# Nanobody mutations at the N-terminal surface of a hemerythrin-like protein

The surface covered by the nanobody consists of an N-terminal loop and neighbouring stretches of helix in a hemerythrin-like domain-containing protein from Desulfuromonadaceae. All structures and effects on binding described here are computed, not measured.

Target sequence: MSLMYWTPEIAVGVERIDNEHKAMIERVNRLVVAIEEGREEEEIRSLFIFLRDYTQNHFAAEEELMSSIRYPEMDSHIAEHREFRANLDRFEKEIGTEEMTIELRGRFDELIINWLFDHICQRDRALGKFLGA

Starting nanobody (VHH): QVQLVETGGGLVQAGGSLRLSCAASGNVSSFDGMGWFRQAPGKQRELVAAISNDGSTNYADSVKGRFTISRDNTKGSVYLQMNSLKPEDTAVYYCAAFWRYGGILFIKYWGRGTQVTVSS

Predicted complex (target, then binder):
């Protein structure tokens, strides 16, 4: 995996939200480094702790912003946040009861990491464009 | 394989200018663009400017209006014109080649870096 870097192209234009996106990307980069060092299981478990705080605080900040500006796509955006929370809950249960296998790690990459990047690059970017229009 | 070689770093007085060059060799068509990153002592490496193969550019807010990235498609070279330099611009500057997914850059190749020092 390559190290990943935030660019202004995906800026939402709200300092808190943009800083939280940067922090999430930096956190995933720690996983990339941990993979090279053979510590991916420890780092994946640590990432779940981070994602709990992230979804509580970051999604709430976005939802408050969308409500305050009457964002037209607010309902579909919030629905994605709910879906992610459900996927996070489901996967965390698997982690707590199973050994970290190649298959389990592959599902983590698909369901959690890829989802987060798609959400930031698509949904949050669209919110940012709406704010700057 | 891609190799990246930076030139143009050095010592310059505040308010001055420098032009960094990055020569790419090897299979340069295997990535979506090139850019410049910098790392000051004790800080994380950060994006300065990027230019994608389609010509689109990204700049860090701290350099917008002062730095300009450009590309010579015939040479496979990328340039960073740095004007109105400030002491806080002091860092090692790295050339990078990247793939792009949306607005996130995935860095595959790094240069060795070139030191830029801006004296007050």

The target's loop contributes S2 to Y5 and T7 to I10, and its helices contribute I25, E26, N29, R30, F117, C121 and R125. Numbering is sequential along each chain and follows no antibody scheme. Each round mutates the incumbent, the best nanobody so far.

## CDR3 along the target's N-terminal loop

Round 1 makes W99T in CDR3, where the tryptophan only grazes target S2. Predicted binding is improved, and the variant becomes the incumbent. T99 has no lasting target contact. Elsewhere, binder I104 gains target I10, and binder N58 loses a hydrogen bond to the backbone of target E9. The benefit may be indirect, arising from how CDR3 settles.

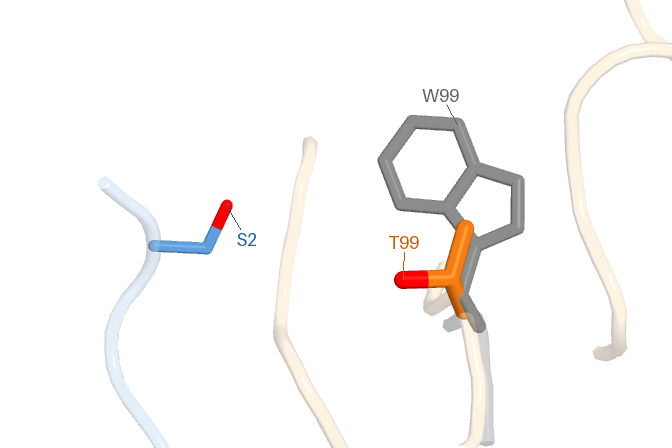
W99T is shown near target S2, with the old side chain gray, the new one orange and the target blue. These views use one predicted model apiece and draw its polar contacts as dashes; a bond that most other predictions lack is treated as absent in the text.

Round 2 introduces Y101N + G103E. Binder Y101 rests against and hydrogen-bonds to target D118, while the G103 backbone hydrogen-bonds to target T7. Predicted binding is far weaker, and the incumbent stays. No reliable binding geometry emerges. Losing the tyrosine contact or crowding the glycine site could be responsible.

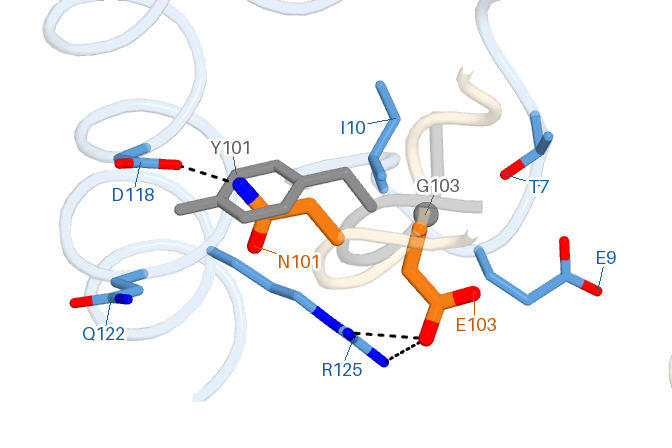
G103E + Y101N is shown with target T7, E9, I10, D118, Q122 and R125.

Round 3 combines Y101E + I104M + I107P. Binder Y101 engages target D118, and I104 lies among target M4, I10, I25, F117 and C121. Binder I107 leans on target Y5, and its backbone hydrogen-bonds to target S2 and L3. The variant is a far better predicted binder, and all three mutations carry forward.

M104 keeps the isoleucine's partners and adds target Y5. P107 stays against Y5 without the backbone bonds, and E101 merely brushes target F117. In the framework, Q44 gains a hydrogen bond to the backbone of target E26, and the R45 backbone gains one to target Y5, which binder W110 no longer touches. Flexible methionine may fit the hydrophobic patch better, but no mutation is isolated here.

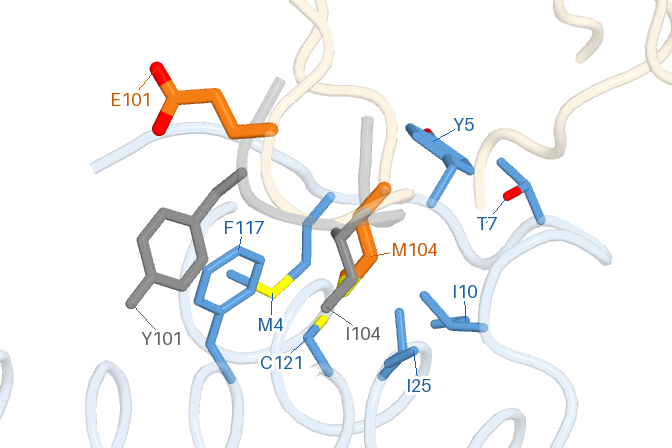
I104M + Y101E is shown with target M4, Y5, T7, I10, I25, F117 and C121.

Round 4 tests L105T + P107G. Binder L105 pairs its backbone with that of target Y5 and rests on target T7, while P107 sits against Y5. Predicted binding is greatly reduced, so neither mutation is kept. The nanobody cannot be placed with confidence. A smaller nonpolar surface and a more flexible loop are both plausible causes.

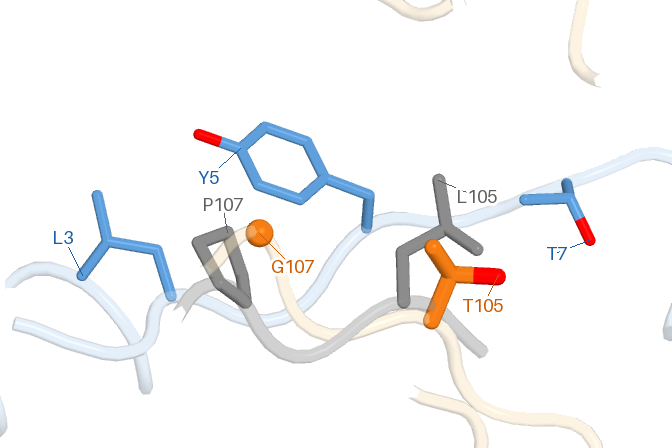
L105T + P107G appears beside target L3, Y5 and T7.

Round 5 applies G103L + L105I + K108T. The G103 backbone hydrogen-bonds to target T7, L105 engages target Y5 and T7, and K108 hydrogen-bonds to target S2. The result is a much poorer predicted binder and is discarded. Its contacts are uncertain. Bulk at 103 or branching near the backbone at 105 might disturb the pairing with the target loop.

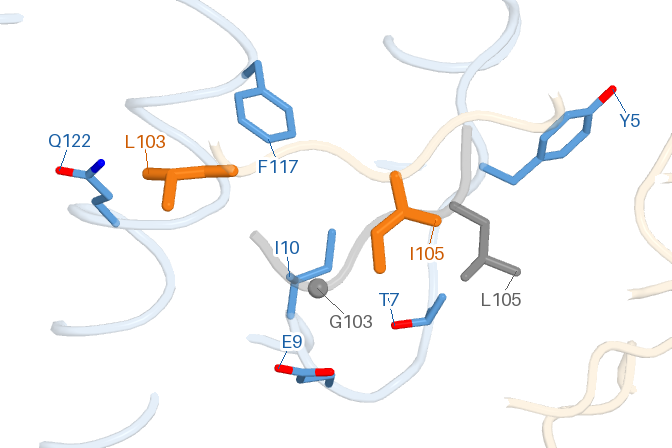
G103L + L105I is overlaid on the earlier design's pose, with target Y5, T7, E9, I10, F117 and Q122.

In round 6, L105G + K108S replaces the leucine beside target Y5 and T7 and the lysine bonded to target S2. The incumbent remains, as predicted binding is much weaker. No dependable complex is obtained. Rounds 4 to 6 all remove L105, which suggests that it matters, although it never changes alone.

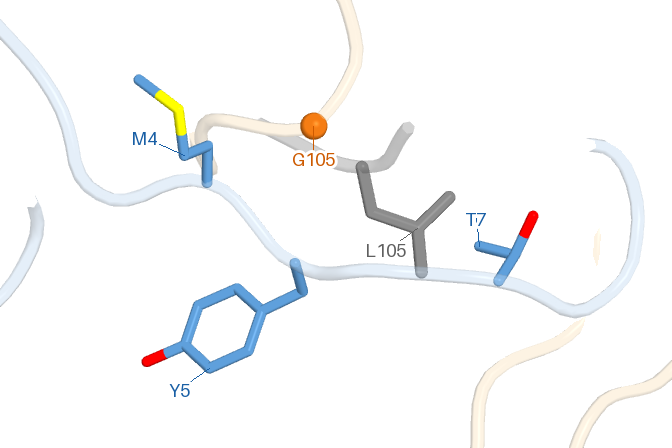
L105G is superimposed on the earlier design's pose beside target M4, Y5 and T7.

## CDR2 and CDR3 around target T7 and F117

Round 7 pairs N58L + M104I. N58, in CDR2, touches target T7, while M104 contacts target M4, Y5, I10, I25, F117 and C121. Predicted binding is sharply reduced, and the pair is dropped. L58 still meets T7, and I104 retains every partner except I25. Shorter reach at 104 may contribute, although isoleucine does touch I25 in the starting design.

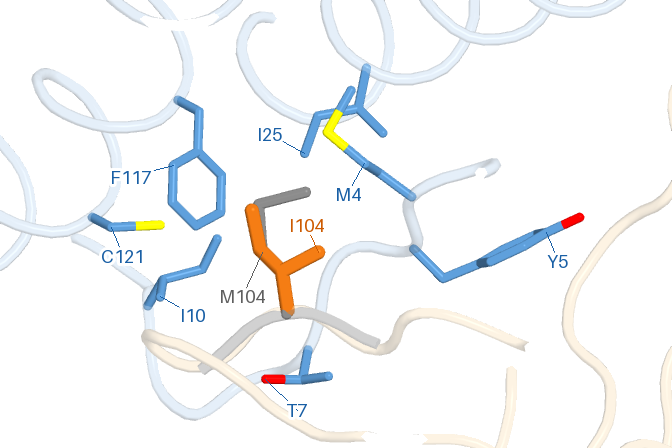
M104I is drawn among target M4, Y5, T7, I10, I25, F117 and C121.

Round 8 makes G103L alone, at the glycine whose backbone bonds to target T7. This is a far poorer predicted binder and is not retained. Its placement is unreliable. The mutation suffices for the loss, probably because the site lacks room for a side chain or needs a backbone shape that favors glycine.

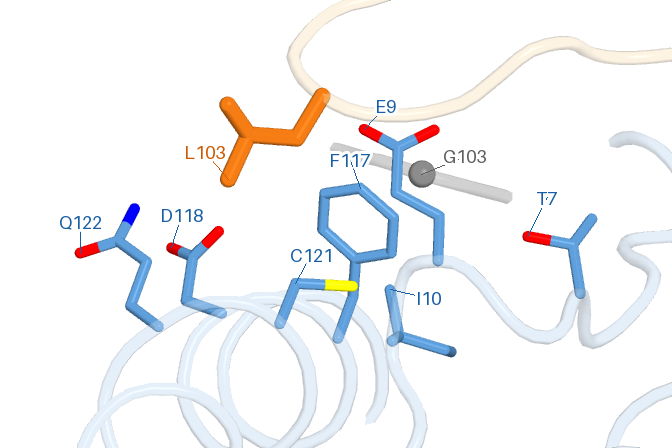
G103L is laid onto the earlier design's pose, with target T7, E9, I10, F117, D118, C121 and Q122.

Round 9 introduces R100K + F106Q. Binder R100 forms a salt bridge with target E9, and F106 lies against target M4 and F117. Predicted binding is essentially unchanged, and the incumbent stays. K100 preserves the salt bridge, and Q106 contacts target S2 and M4. Binder E101 gains target M4, while K108 loses its bond to S2. These exchanges may roughly offset one another.

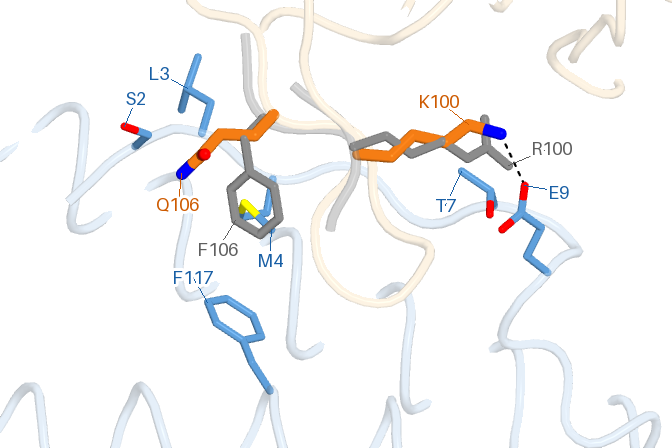
F106Q + R100K is shown with target S2, L3, M4, T7, E9 and F117.

Round 10 tests N58H + G103R, changing two residues that contact target T7. Predicted binding is far weaker, and both mutations are set aside. The interface is not confidently defined. Given round 8, losing the glycine is the likelier cause, though histidine may contribute.

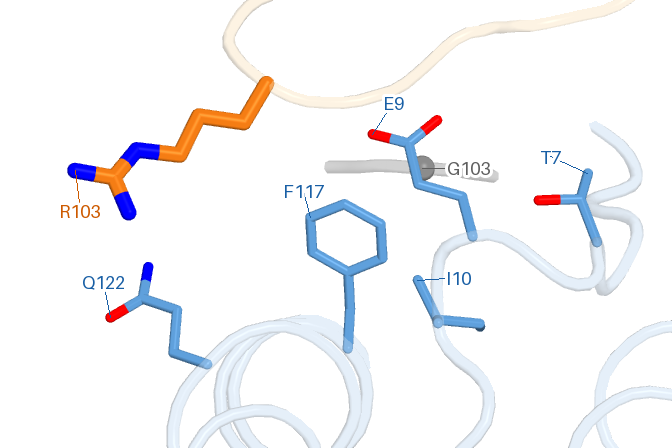
G103R is overlaid on the earlier design's pose near target T7, E9, I10, F117 and Q122.

In round 11, F106Y adds a hydroxyl to the ring that touches target M4 and F117. Predicted binding is greatly reduced, so phenylalanine stays. There is no trustworthy pose to explain the loss. Because glutamine is tolerated in round 9, polarity alone is an unlikely reason; the longer rigid side chain may not fit.

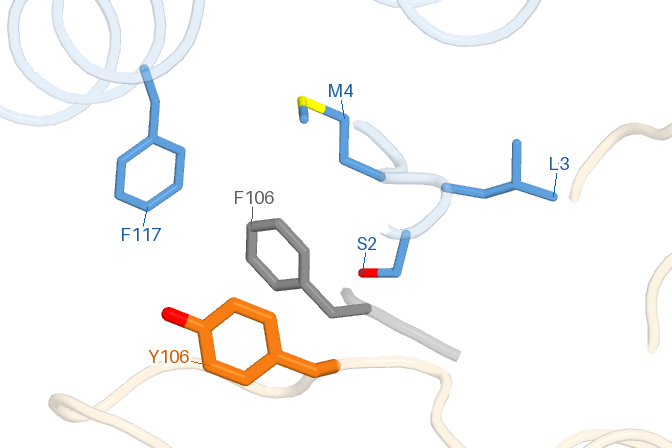
F106Y is superimposed on the earlier design's pose with target S2, L3, M4 and F117.

Round 12 makes G103Q at the backbone contact with target T7. The variant is a much poorer predicted binder and is rejected. Again, no reliable arrangement emerges. Acidic, basic, nonpolar and neutral polar replacements all accompany large losses, pointing to a constraint of space or backbone shape.

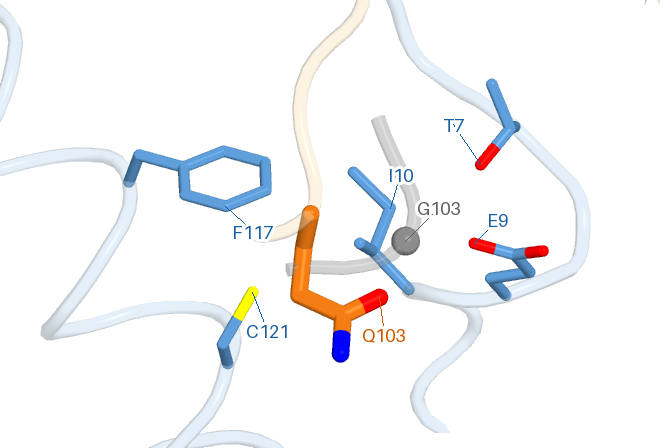
G103Q appears with target T7, E9, I10, F117 and C121.

## The target's helical face and loop residues T7 to E9

Round 13 applies E101R + G102A. Binder E101 grazes target F117, and G102 lightly touches target I10, F117, C121 and R125. Predicted binding is weaker, leaving the incumbent in place. R101 now rests on F117 and A102 on C121, so the closer contacts do not explain the loss. Charge reversal near target R125 or reduced backbone freedom might.

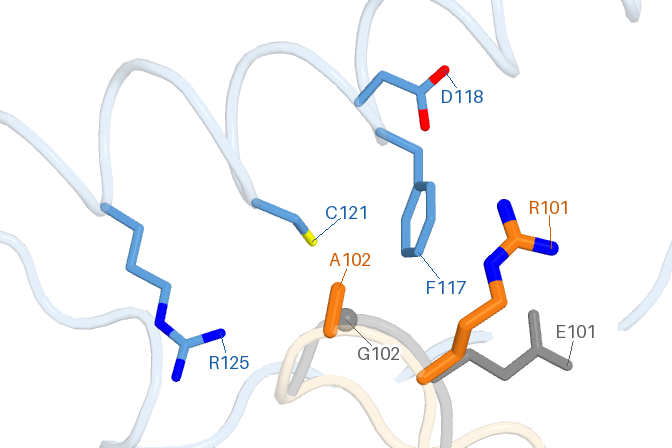
G102A + E101R is drawn beside target F117, D118, C121 and R125.

Round 14 combines N58L + R100L. Binder N58 touches target T7, and R100 makes the salt bridge to target E9. Predicted binding is stronger, and this variant becomes the incumbent. L58 covers target T7 and P8, whereas L100 only skims T7 and E9. Binder L105 gains packing against target Y5, and K108 loses its bond to target S2. The salt bridge is evidently dispensable here. Leucine at 58 plausibly suits the threonine methyl and proline ring, but the credit cannot be divided.

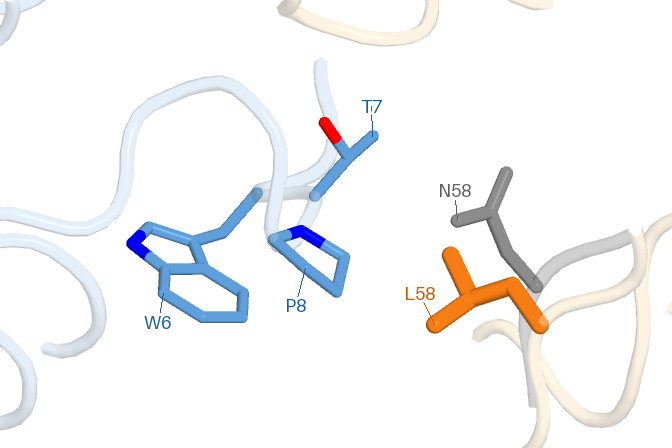
N58L is shown beside target W6, T7 and P8.

Round 15 tests D54G + M104I. D54, in CDR2, has no persistent target contact, while M104 meets target M4, Y5, I25, F117 and C121. Predicted binding is reduced, and neither mutation is adopted. G54 also lacks a stable contact, and I104 gains target I10 but loses Y5 and I25. Together with round 7, this suggests that unbranched methionine spans the patch better.

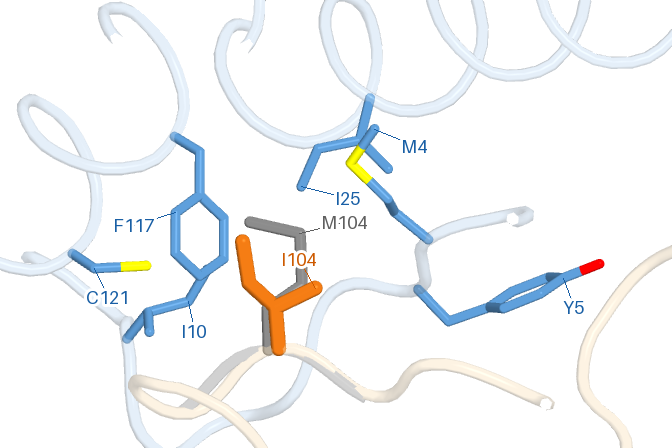
M104I is shown among target M4, Y5, I10, I25, F117 and C121.

## The whole interface

The best design comes from round 14 and carries N58L + W99T + R100L + Y101E + I104M + I107P. It is a far better predicted binder than the start, with a confidently modelled interface.

Final sequence: QVQLVETGGGLVQAGGSLRLSCAASGNVSSFDGMGWFRQAPGKQRELVAAISNDGSTLYADSVKGRFTISRDNTKGSVYLQMNSLKPEDTAVYYCAAFTLEGGMLFPKYWGRGTQVTVSS

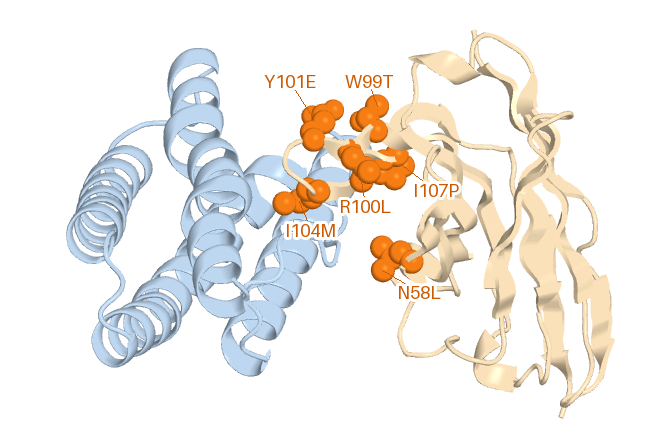
The final complex shows the target in pale blue and the binder in pale orange, with side chains that differ from the start as orange spheres.

The predictions favor a CDR3 whose backbone runs closely along the target's N-terminal loop, with glycine at 103 bonding to target T7 and leucine at 105 pairing with target Y5. At 104 they favor a long, flexible, nonpolar side chain, here methionine, reaching target M4, Y5, I25, F117 and C121. Binder P107 and framework F37, R45 and L47 gather around target Y5. At the margins, binder L58 covers target T7 and P8, while binder Q44 and G102 hydrogen-bond to target E26 and R125, respectively.

Neither the salt bridge to target E9 nor the hydrogen bond to target D118 is required for improved predicted binding. Binder position 106 accepts phenylalanine or, alongside R100K, glutamine. The predictions most clearly disfavor replacing G103 or placing tyrosine at 106. On evidence from combined mutations only, they also disfavor replacing L105, returning 104 to isoleucine, and introducing E101R + G102A.